Binder mutants against UPF0102 protein Rsph17025_0472

The target is UPF0102 protein Rsph17025_0472 from Cereibacter sphaeroides.

Target sequence: MSGEVSHRAGFVAEEAVARIYERADRPVTARRWRGAAGEIDLIARDGAEVIFIEVKKSKSHAAAAARLSRRQMERIYGAASEFLAGEPLGQLTASRFDVALVDGMGRIEIIENAFAA

Starting minibinder sequence: SEEERKERARKIAEQTMPLVESALENGDPIRATVALRALDLDVQALPPELKEKLKKVLKEKKGVFKDHPDVVEEIDYLLKELQ

Backbone model:
């Protein structure tokens, strides 16, 4: 129960966040994108800008924010750089990092532009 | 190249600074936690004048977050990095 249920709960939170971006005309073009340095939960686009989205869920938004460690940010940054290497403009591609915080009731708070790649 | 990496780090730090300043001014522990941790990755790339501004606001606003030990710990870490 635990592993499979936990995996599905994470997927549900990520899809709820993805729908917010889609409704704002920021299509989500990749999910759980894996690089050598780590994994990016969602990748959306706003015109030419690439938006890297980390989804953190916990009992509260504060608890979710506390789960985003420096080590995790470094892995996300490395994975984003690997993703950008495949883009036409490479590392010069306009990009940003958003953090989506999901509480125990499924309420979503988005911190746009938390850091840029 | 090393120069390109340094310039990107500087841009990230400068783009994160307004989020840090806003979160500290508003006493918002959630946004402060995220912004401070993001800035910490690249704080050494800030120009000297922004480093001094950051030190000032961190010292001034630290007491606002006395009930949020995660924020206080991040503030102390950054102040040590900025010495």
């Amino acid at each position: 129960m635990s592993g499979e249920v936990s995996h599905r709960a994470g997927f549900v939170a990520e899809e709820a966040v993805a729908r917010i971006y889609e409704r704002a005309d920021r299509p989500v073009t990749a999910r759980r994108w894996r690089g050598a340095a780590g994994e990016i939960d969602l990748i959306a686009r706003d015109g030419a800008e690439v938006i890297f989205i980390e989804v953190k869920k916990s009992k509260s938004h504060a608890a979710a924010a506390a789960r985003l460690s420096r080590r995790q940010m470094e892995r996300i940054y490395g994975a984003a750089s690997e993703f950008l290497a495949g883009e036409p403009l490479g590392q010069l591609t306009a990009s940003r990092f958003d953090v989506a915080l999901v509480d125990g009731m499924g309420r979503i708070e988005i911190i746009e532009n938390a850091f840029a790649a | 190249s090393e120069e390109e990496r340094k310039e990107r780090a500087r841009k990230i730090a400068e783009q994160t600074m307004p989020l840090v300043e806003s979160a500290l001014e508003n006493g918002d522990p959630i946004r402060a936690t995220v912004a401070l941790r993001a800035l910490d990755l690249d704080v050494q790339a800030l120009p000297p004048e922004l480093k001094e501004k950051l030190k000032k606001v961190l010292k001034e606003k630290k007491g606002v977050f006395k009930d949020h030990p995660d924020v206080v710990e991040e503030i102390d870490y950054l102040l040590k990095e900025l010495q």

Every structure and change in binding described here comes from computation, not from measurement.

1. What does Q15Y, in binder helix 1, do to the starting sequence? Prediction: The mutation is expected to reduce affinity. Q15 only grazes target A116, and the tyrosine mutant cannot be placed on the target with confidence, so contacts offer no explanation. The starting design remains the parent sequence, the best so far, on which the next mutant is built and against which it is judged.

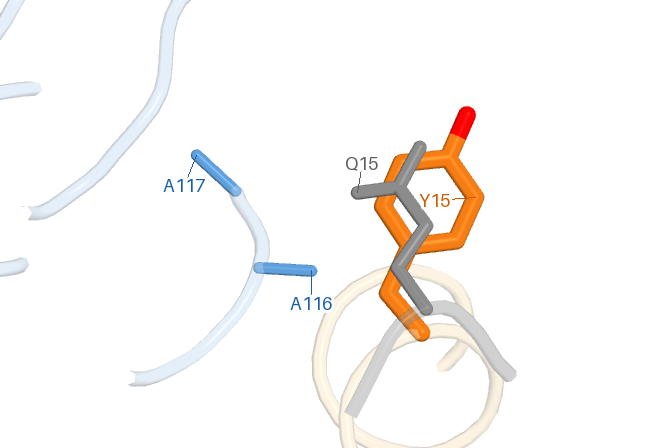
Q15Y beside target A116 and A117, with the old side chain gray, the new one orange and target residues blue. Only one of the repeated predictions is pictured each time, with dashes for its possible hydrogen bonds; only those that persist from model to model count as bonds in the text.

2. How does D42F, in helix 2, affect binding? Prediction: It is expected to enhance affinity greatly. The aspartate has no consistent partner, whereas the phenylalanine rests against target Y77, and binder V34 gains contact with target F115. Replacing a charge with an aromatic ring probably extends the nonpolar interface over the tyrosine. D42F joins the parent sequence.

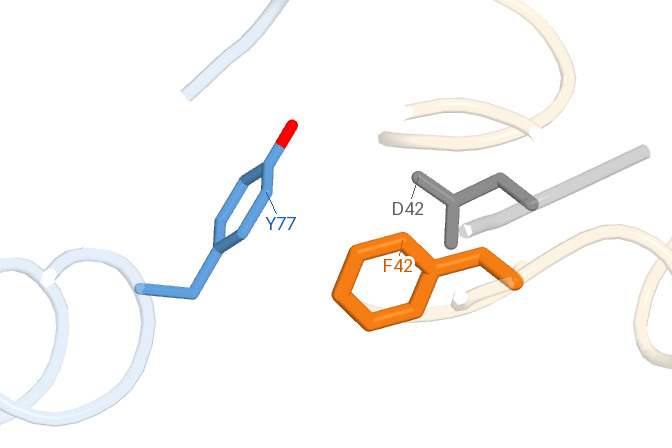
D42F with target Y77.

3. What follows from I30S in helix 2? Prediction: This mutation is predicted to impair binding. I30 lies against target H61 and A62, while serine only skims these residues and nearby A65, L101 and I111. A small polar group seems a poor cover for this largely nonpolar patch, even with new contacts elsewhere. I30 stays.

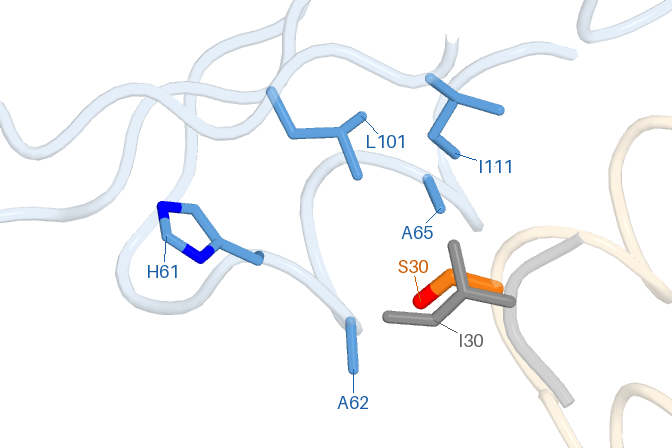
I30S with target H61, A62, A65, L101 and I111.

4. What happens when L41M/Y77Q alters binder helices 2 and 4? Prediction: The pair is predicted to be tolerated, with no clear gain. Methionine keeps the leucine's contacts with target M73, E74 and Y77, though not R70, and so appears a reasonable nonpolar substitute. Binder Y77 leans on target R70, which glutamine hardly reaches. The parent sequence is unchanged.

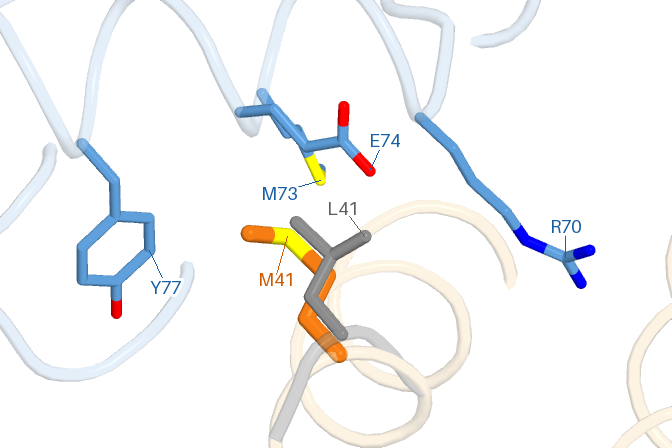
L41M with target R70, M73, E74 and Y77.

5. How does the helix 2 mutant I30Y/R31K fare? Prediction: A large loss of affinity is expected. Y30 retains contact with target H61 and A62 and reaches L101 and E109. K31 still meets target I111 but lacks the arginine's hydrogen bond to the E112 backbone. Binder D28 also comes close to the like-charged target E109. The lost bond, repulsion or the bulkier ring could each contribute, and neither mutation is kept.

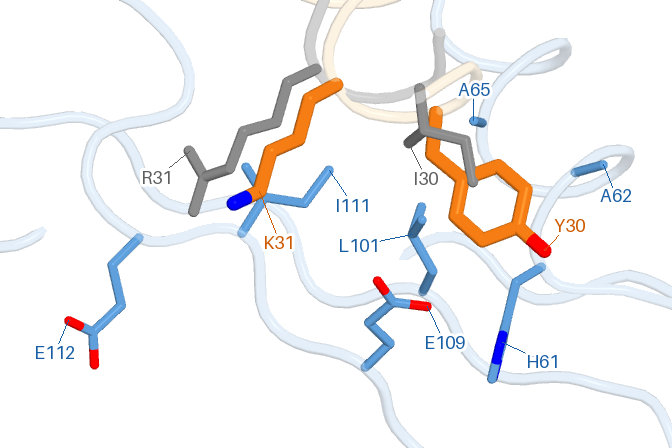
I30Y/R31K with target H61, A62, L101, E109, I111 and E112.

6. What is the effect of L19Q/R31F, spanning helices 1 and 2? Prediction: The combination is predicted to be highly damaging. L19 nestles against target N113 and F115; glutamine exchanges this for a hydrogen bond to the N113 backbone. F31 keeps contact with target I111 but cannot donate the arginine's bond to E112. Binder V34 and L41 also lose target F115 and Y77, respectively. Poorer nonpolar coverage and the missing bond may both matter, and the mutant is set aside.

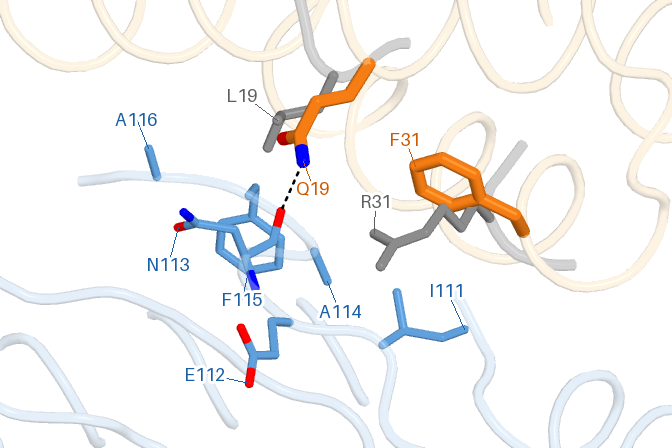
L19Q/R31F with target residues I111 through A116.

7. Does A38F, in helix 2, change affinity? Prediction: It is expected to reduce affinity. The alanine methyl sits against target M73 and F115. Phenylalanine touches both and adds A116, but binder L41 loses contact with target Y77. The ring may be too bulky to fit without disturbing its neighbours. A38 is retained.

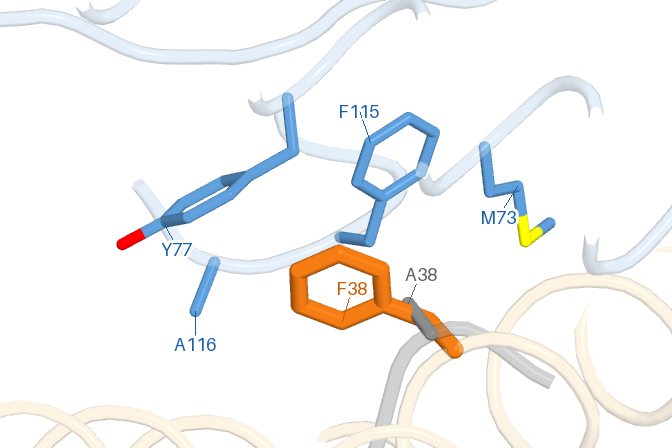
A38F with target M73, Y77, F115 and A116.

8. What about Y77R in binder helix 4? Prediction: Binding is predicted to stay about the same. Arginine lies along target R70 as the tyrosine does, although this brings two positive charges together. New hydrogen bonds from binder K11 to the backbone of target L92 and T93 might compensate, or position 77 may simply matter little. The parent sequence keeps tyrosine.

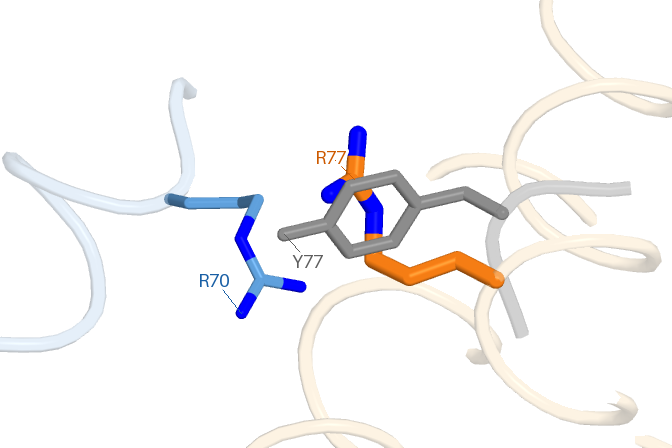
Binder Y77R with target R70.

9. What comes of shortening two helix 2 side chains with A38G/D40A? Prediction: Together the mutations are predicted to be tolerated. Glycine gives up most of the contact with target M73 and F115, and A40 cannot form the aspartate's salt bridge to target R70. Gains elsewhere, including binder R37 against target R70, may offset this, but the contacts do not clearly explain the outcome. Neither mutation is carried forward.

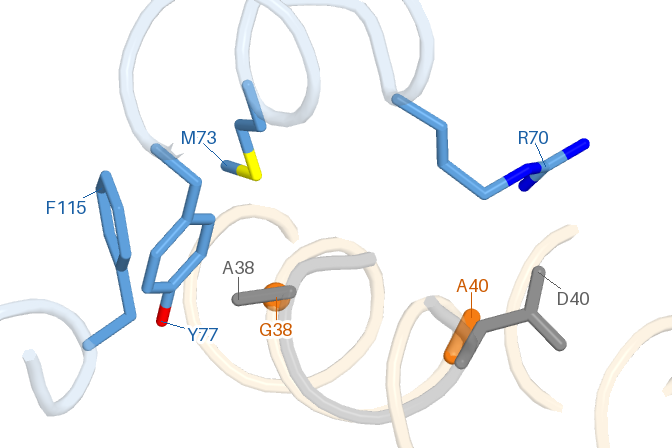
A38G/D40A with target R70, M73, Y77 and F115.

10. How does the binder respond to T16L/Y77P, in helices 1 and 4? Prediction: Little change in affinity is expected. L16 trades the threonine's hydrogen bond to the target A116 backbone for nonpolar contact with F115 and A116. Proline loses the tyrosine's contact with target R70, and binder L41 parts from target M73 and Y77. Gains and losses may roughly cancel, and the parent sequence stands.

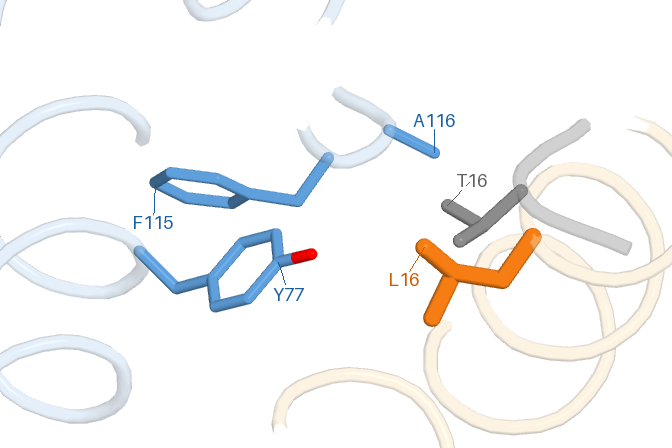
T16L with target Y77, F115 and A116.

11. Does R8T, in helix 1, make a difference? Prediction: It is predicted to be tolerated, without benefit. R8 hydrogen bonds to target Q91, while the shorter threonine finds no lasting partner. The arginine's partners vary from model to model, which suggests a mobile side chain that contributes little. R8T is not adopted.

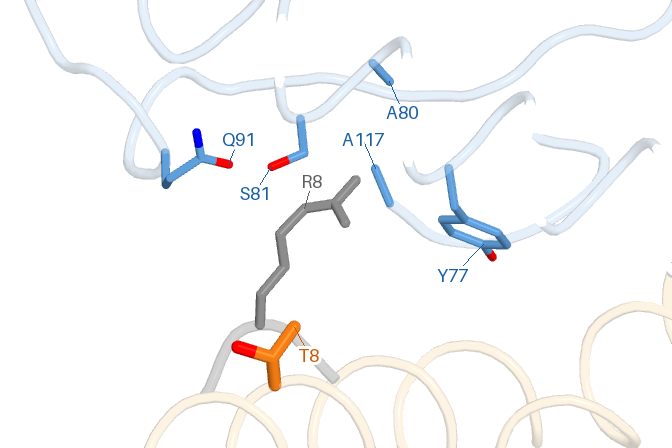
R8T with target Y77, A80, S81, Q91 and A117.

12. What does Q15K/T33L do across helices 1 and 2? Prediction: This pair is predicted to improve binding. T33 has no stable contact, but leucine reaches target A66. K15, much like the glutamine, only brushes the end of the target chain. Binder V34 also gains target M73 and A114. The added nonpolar contact is a plausible cause, though neither mutation is tested alone. Both enter the parent sequence.

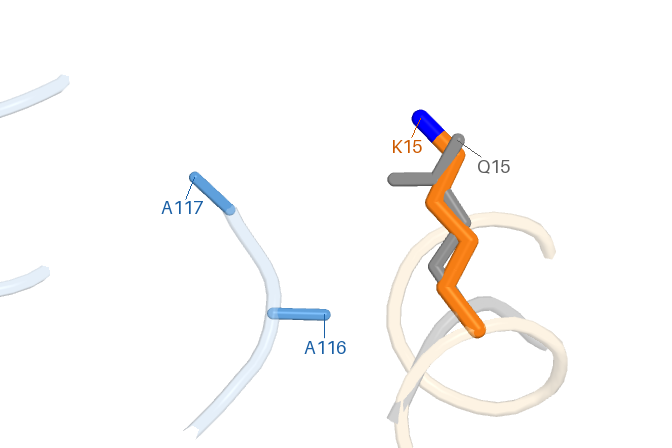
Q15K with target A116 and A117.

13. How does A38G behave on its own in helix 2? Prediction: Here it is predicted to be damaging. Removing the methyl leaves only faint contact with target M73 and F115, and glycine generally destabilizes helices. Since A38G/D40A is tolerated in an earlier parent sequence, the cost apparently depends on the surrounding residues. Alanine stays.

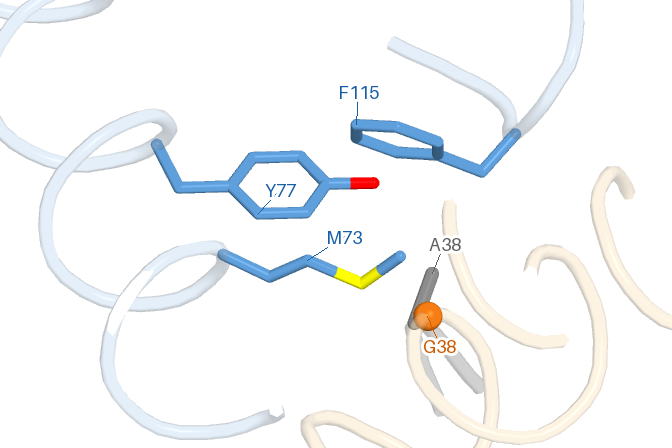
A38G with target M73, Y77 and F115.

14. What results from V34L in helix 2? Prediction: The mutation is predicted to be advantageous. Valine contacts target M73, A114 and F115, whereas leucine settles among A65, L68, V99 and I111. Its extra length seems to suit this hydrophobic pocket between the target's helix and strands. Binder T16 also gains a hydrogen bond to the target A116 backbone, and binder I30 reaches target L101. V34L is carried forward.

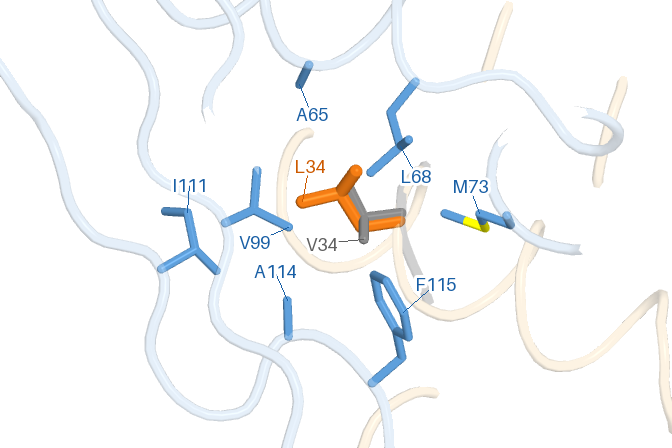
V34L with target A65, L68, M73, V99, I111, A114 and F115.

15. Is binding altered by T16I/D40A, in helices 1 and 2? Prediction: Affinity is expected to remain similar. Isoleucine loses the hydrogen bond to the target A116 backbone, and alanine touches target R70 without a salt bridge. Binder K15 gains a bond to the target A117 backbone. The lost polar interactions may be worth little in competition with water, or may be compensated. The parent sequence is retained.

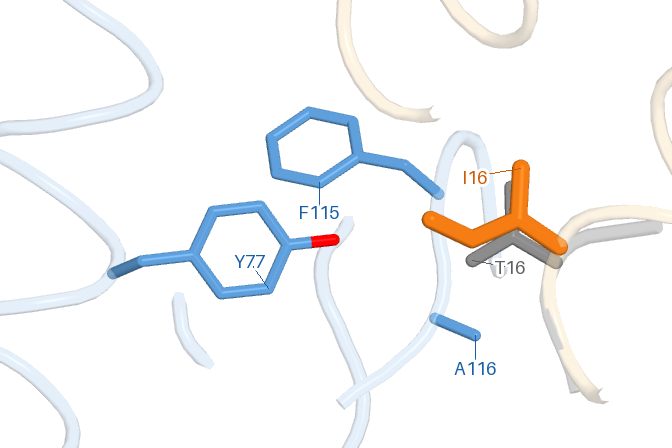
T16I with target Y77, F115 and A116.

16. What if helix 1 carries R8A? Prediction: The change is predicted to be neutral for binding. In this parent sequence, R8 hydrogen bonds to the backbone of target Y77, while alanine makes no persistent contact. As with R8T, the arginine appears dispensable, but removing it brings no advantage and it stays.

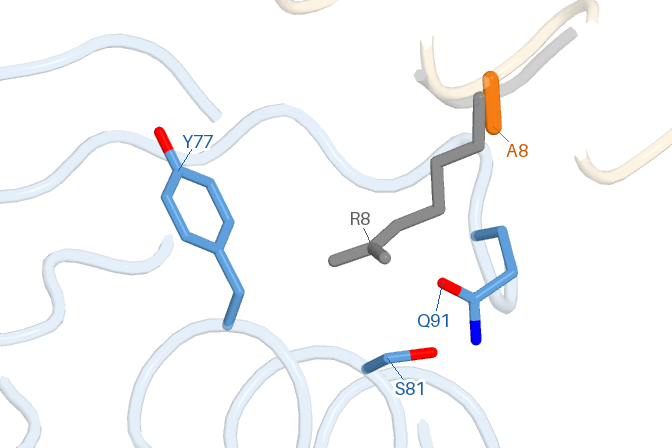
R8A with target Y77, S81 and Q91.

17. How does A38L, in helix 2, compare with the parent sequence? Prediction: It is predicted to impair binding severely. Leucine contacts target Y77 and F115 in place of the alanine's M73 and F115. In helix 1, binder K15 and T16 lose their interactions with target A116, and binder L19 loses target F115. As with A38F, extra bulk seems to displace other parts of the interface. The mutation is dropped.

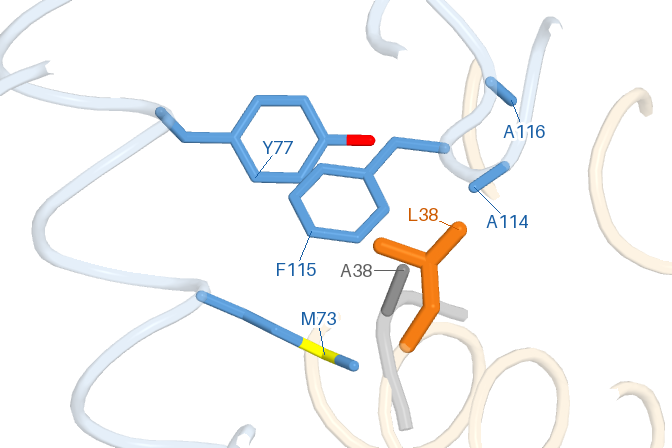
A38L with target M73, Y77, A114, F115 and A116.

18. What is the consequence of R37Y in helix 2? Prediction: The mutation is expected to reduce affinity. Arginine lies against target M73 and hydrogen bonds to the backbone of A66 and L68. Tyrosine preserves the M73 contact and the L68 bond but not the bond to A66, and binder L34 loses target L68. A single hydroxyl probably cannot bridge the backbone as the guanidinium group does. R37 remains.

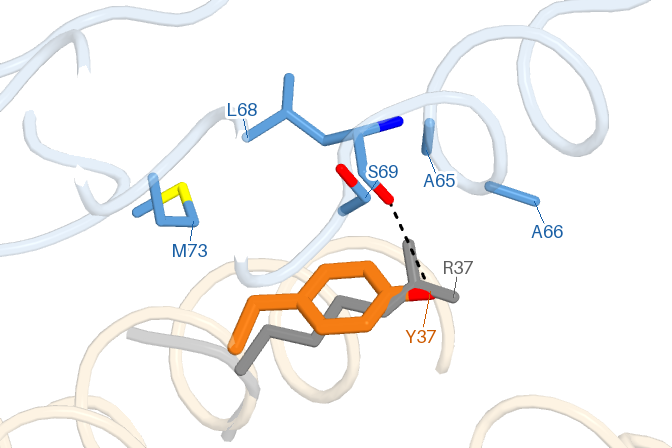
R37Y with target A65, A66, L68, S69 and M73.

19. Where does R31M/A35V, in helix 2, leave binding? Prediction: The pair is predicted to be very damaging. In the parent sequence, R31 touches target I111 and bonds to the E112 backbone, while A35 just reaches target A114. The mutant yields no reliable bound structure, so its contacts are unknown. Methionine cannot make the arginine's bond and valine might crowd the interface, but both explanations are conjecture. Neither mutation is kept.

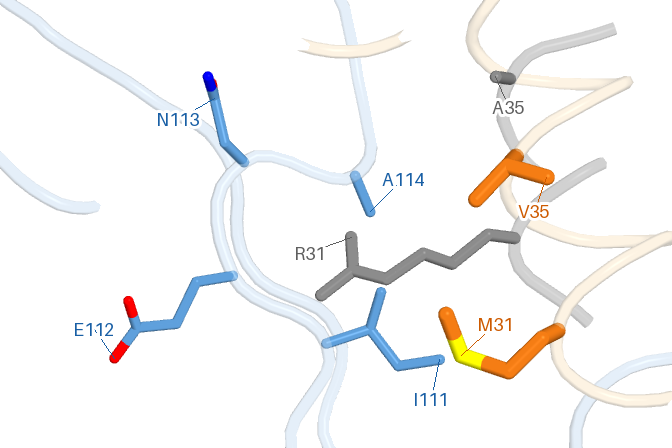
R31M/A35V with target I111, E112, N113 and A114.

The best design overall is mutant 14, which carries Q15K/T33L/V34L/D42F. It is predicted to bind far better than the starting sequence, and its interface is modelled with confidence.

Final sequence: SEEERKERARKIAEKTMPLVESALENGDPIRALLALRALDLFVQALPPELKEKLKKVLKEKKGVFKDHPDVVEEIDYLLKELQ

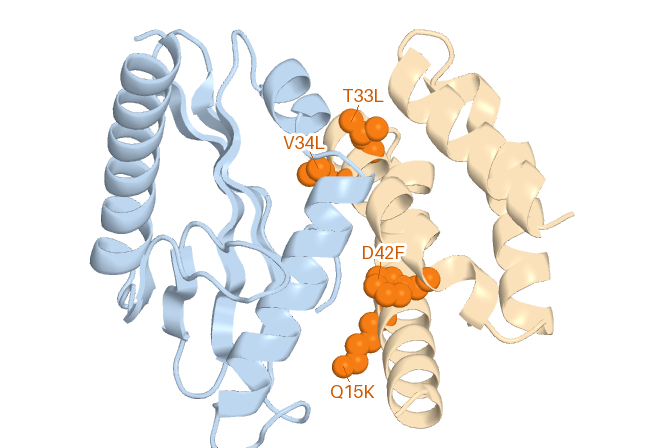
The final complex, with the target pale blue, the binder pale orange and side chains that differ from the start as orange spheres.

What does this target want from a binder? The predictions favor a largely nonpolar face on helix 2, with each side chain sized to its site. That means phenylalanine at 42 against target Y77, leucine at 34 among target A65, L68, V99 and I111, and isoleucine at 30 beside target H61 and A62. Alanine suits position 38, over target M73 and F115, and leucine or methionine appears to serve at 41. Binder L33, against target A66, is favored together with K15. In helix 1, L19 covers target F115, though it is never varied alone.

The predictions also favor arginines that hydrogen bond to the target backbone: binder R37 to A66 and L68, and probably binder R31 to E112. Every mutant lacking R31 is predicted to bind far worse, although each carries a second mutation. Binder positions 8, 16, 40 and 77 accept the replacements tried, with 16 and 40 changed only in double mutants. The models argue against bulky residues at 38, glycine there as a lone mutation, serine at 30, tyrosine at 15 or 37, and aspartate at 42.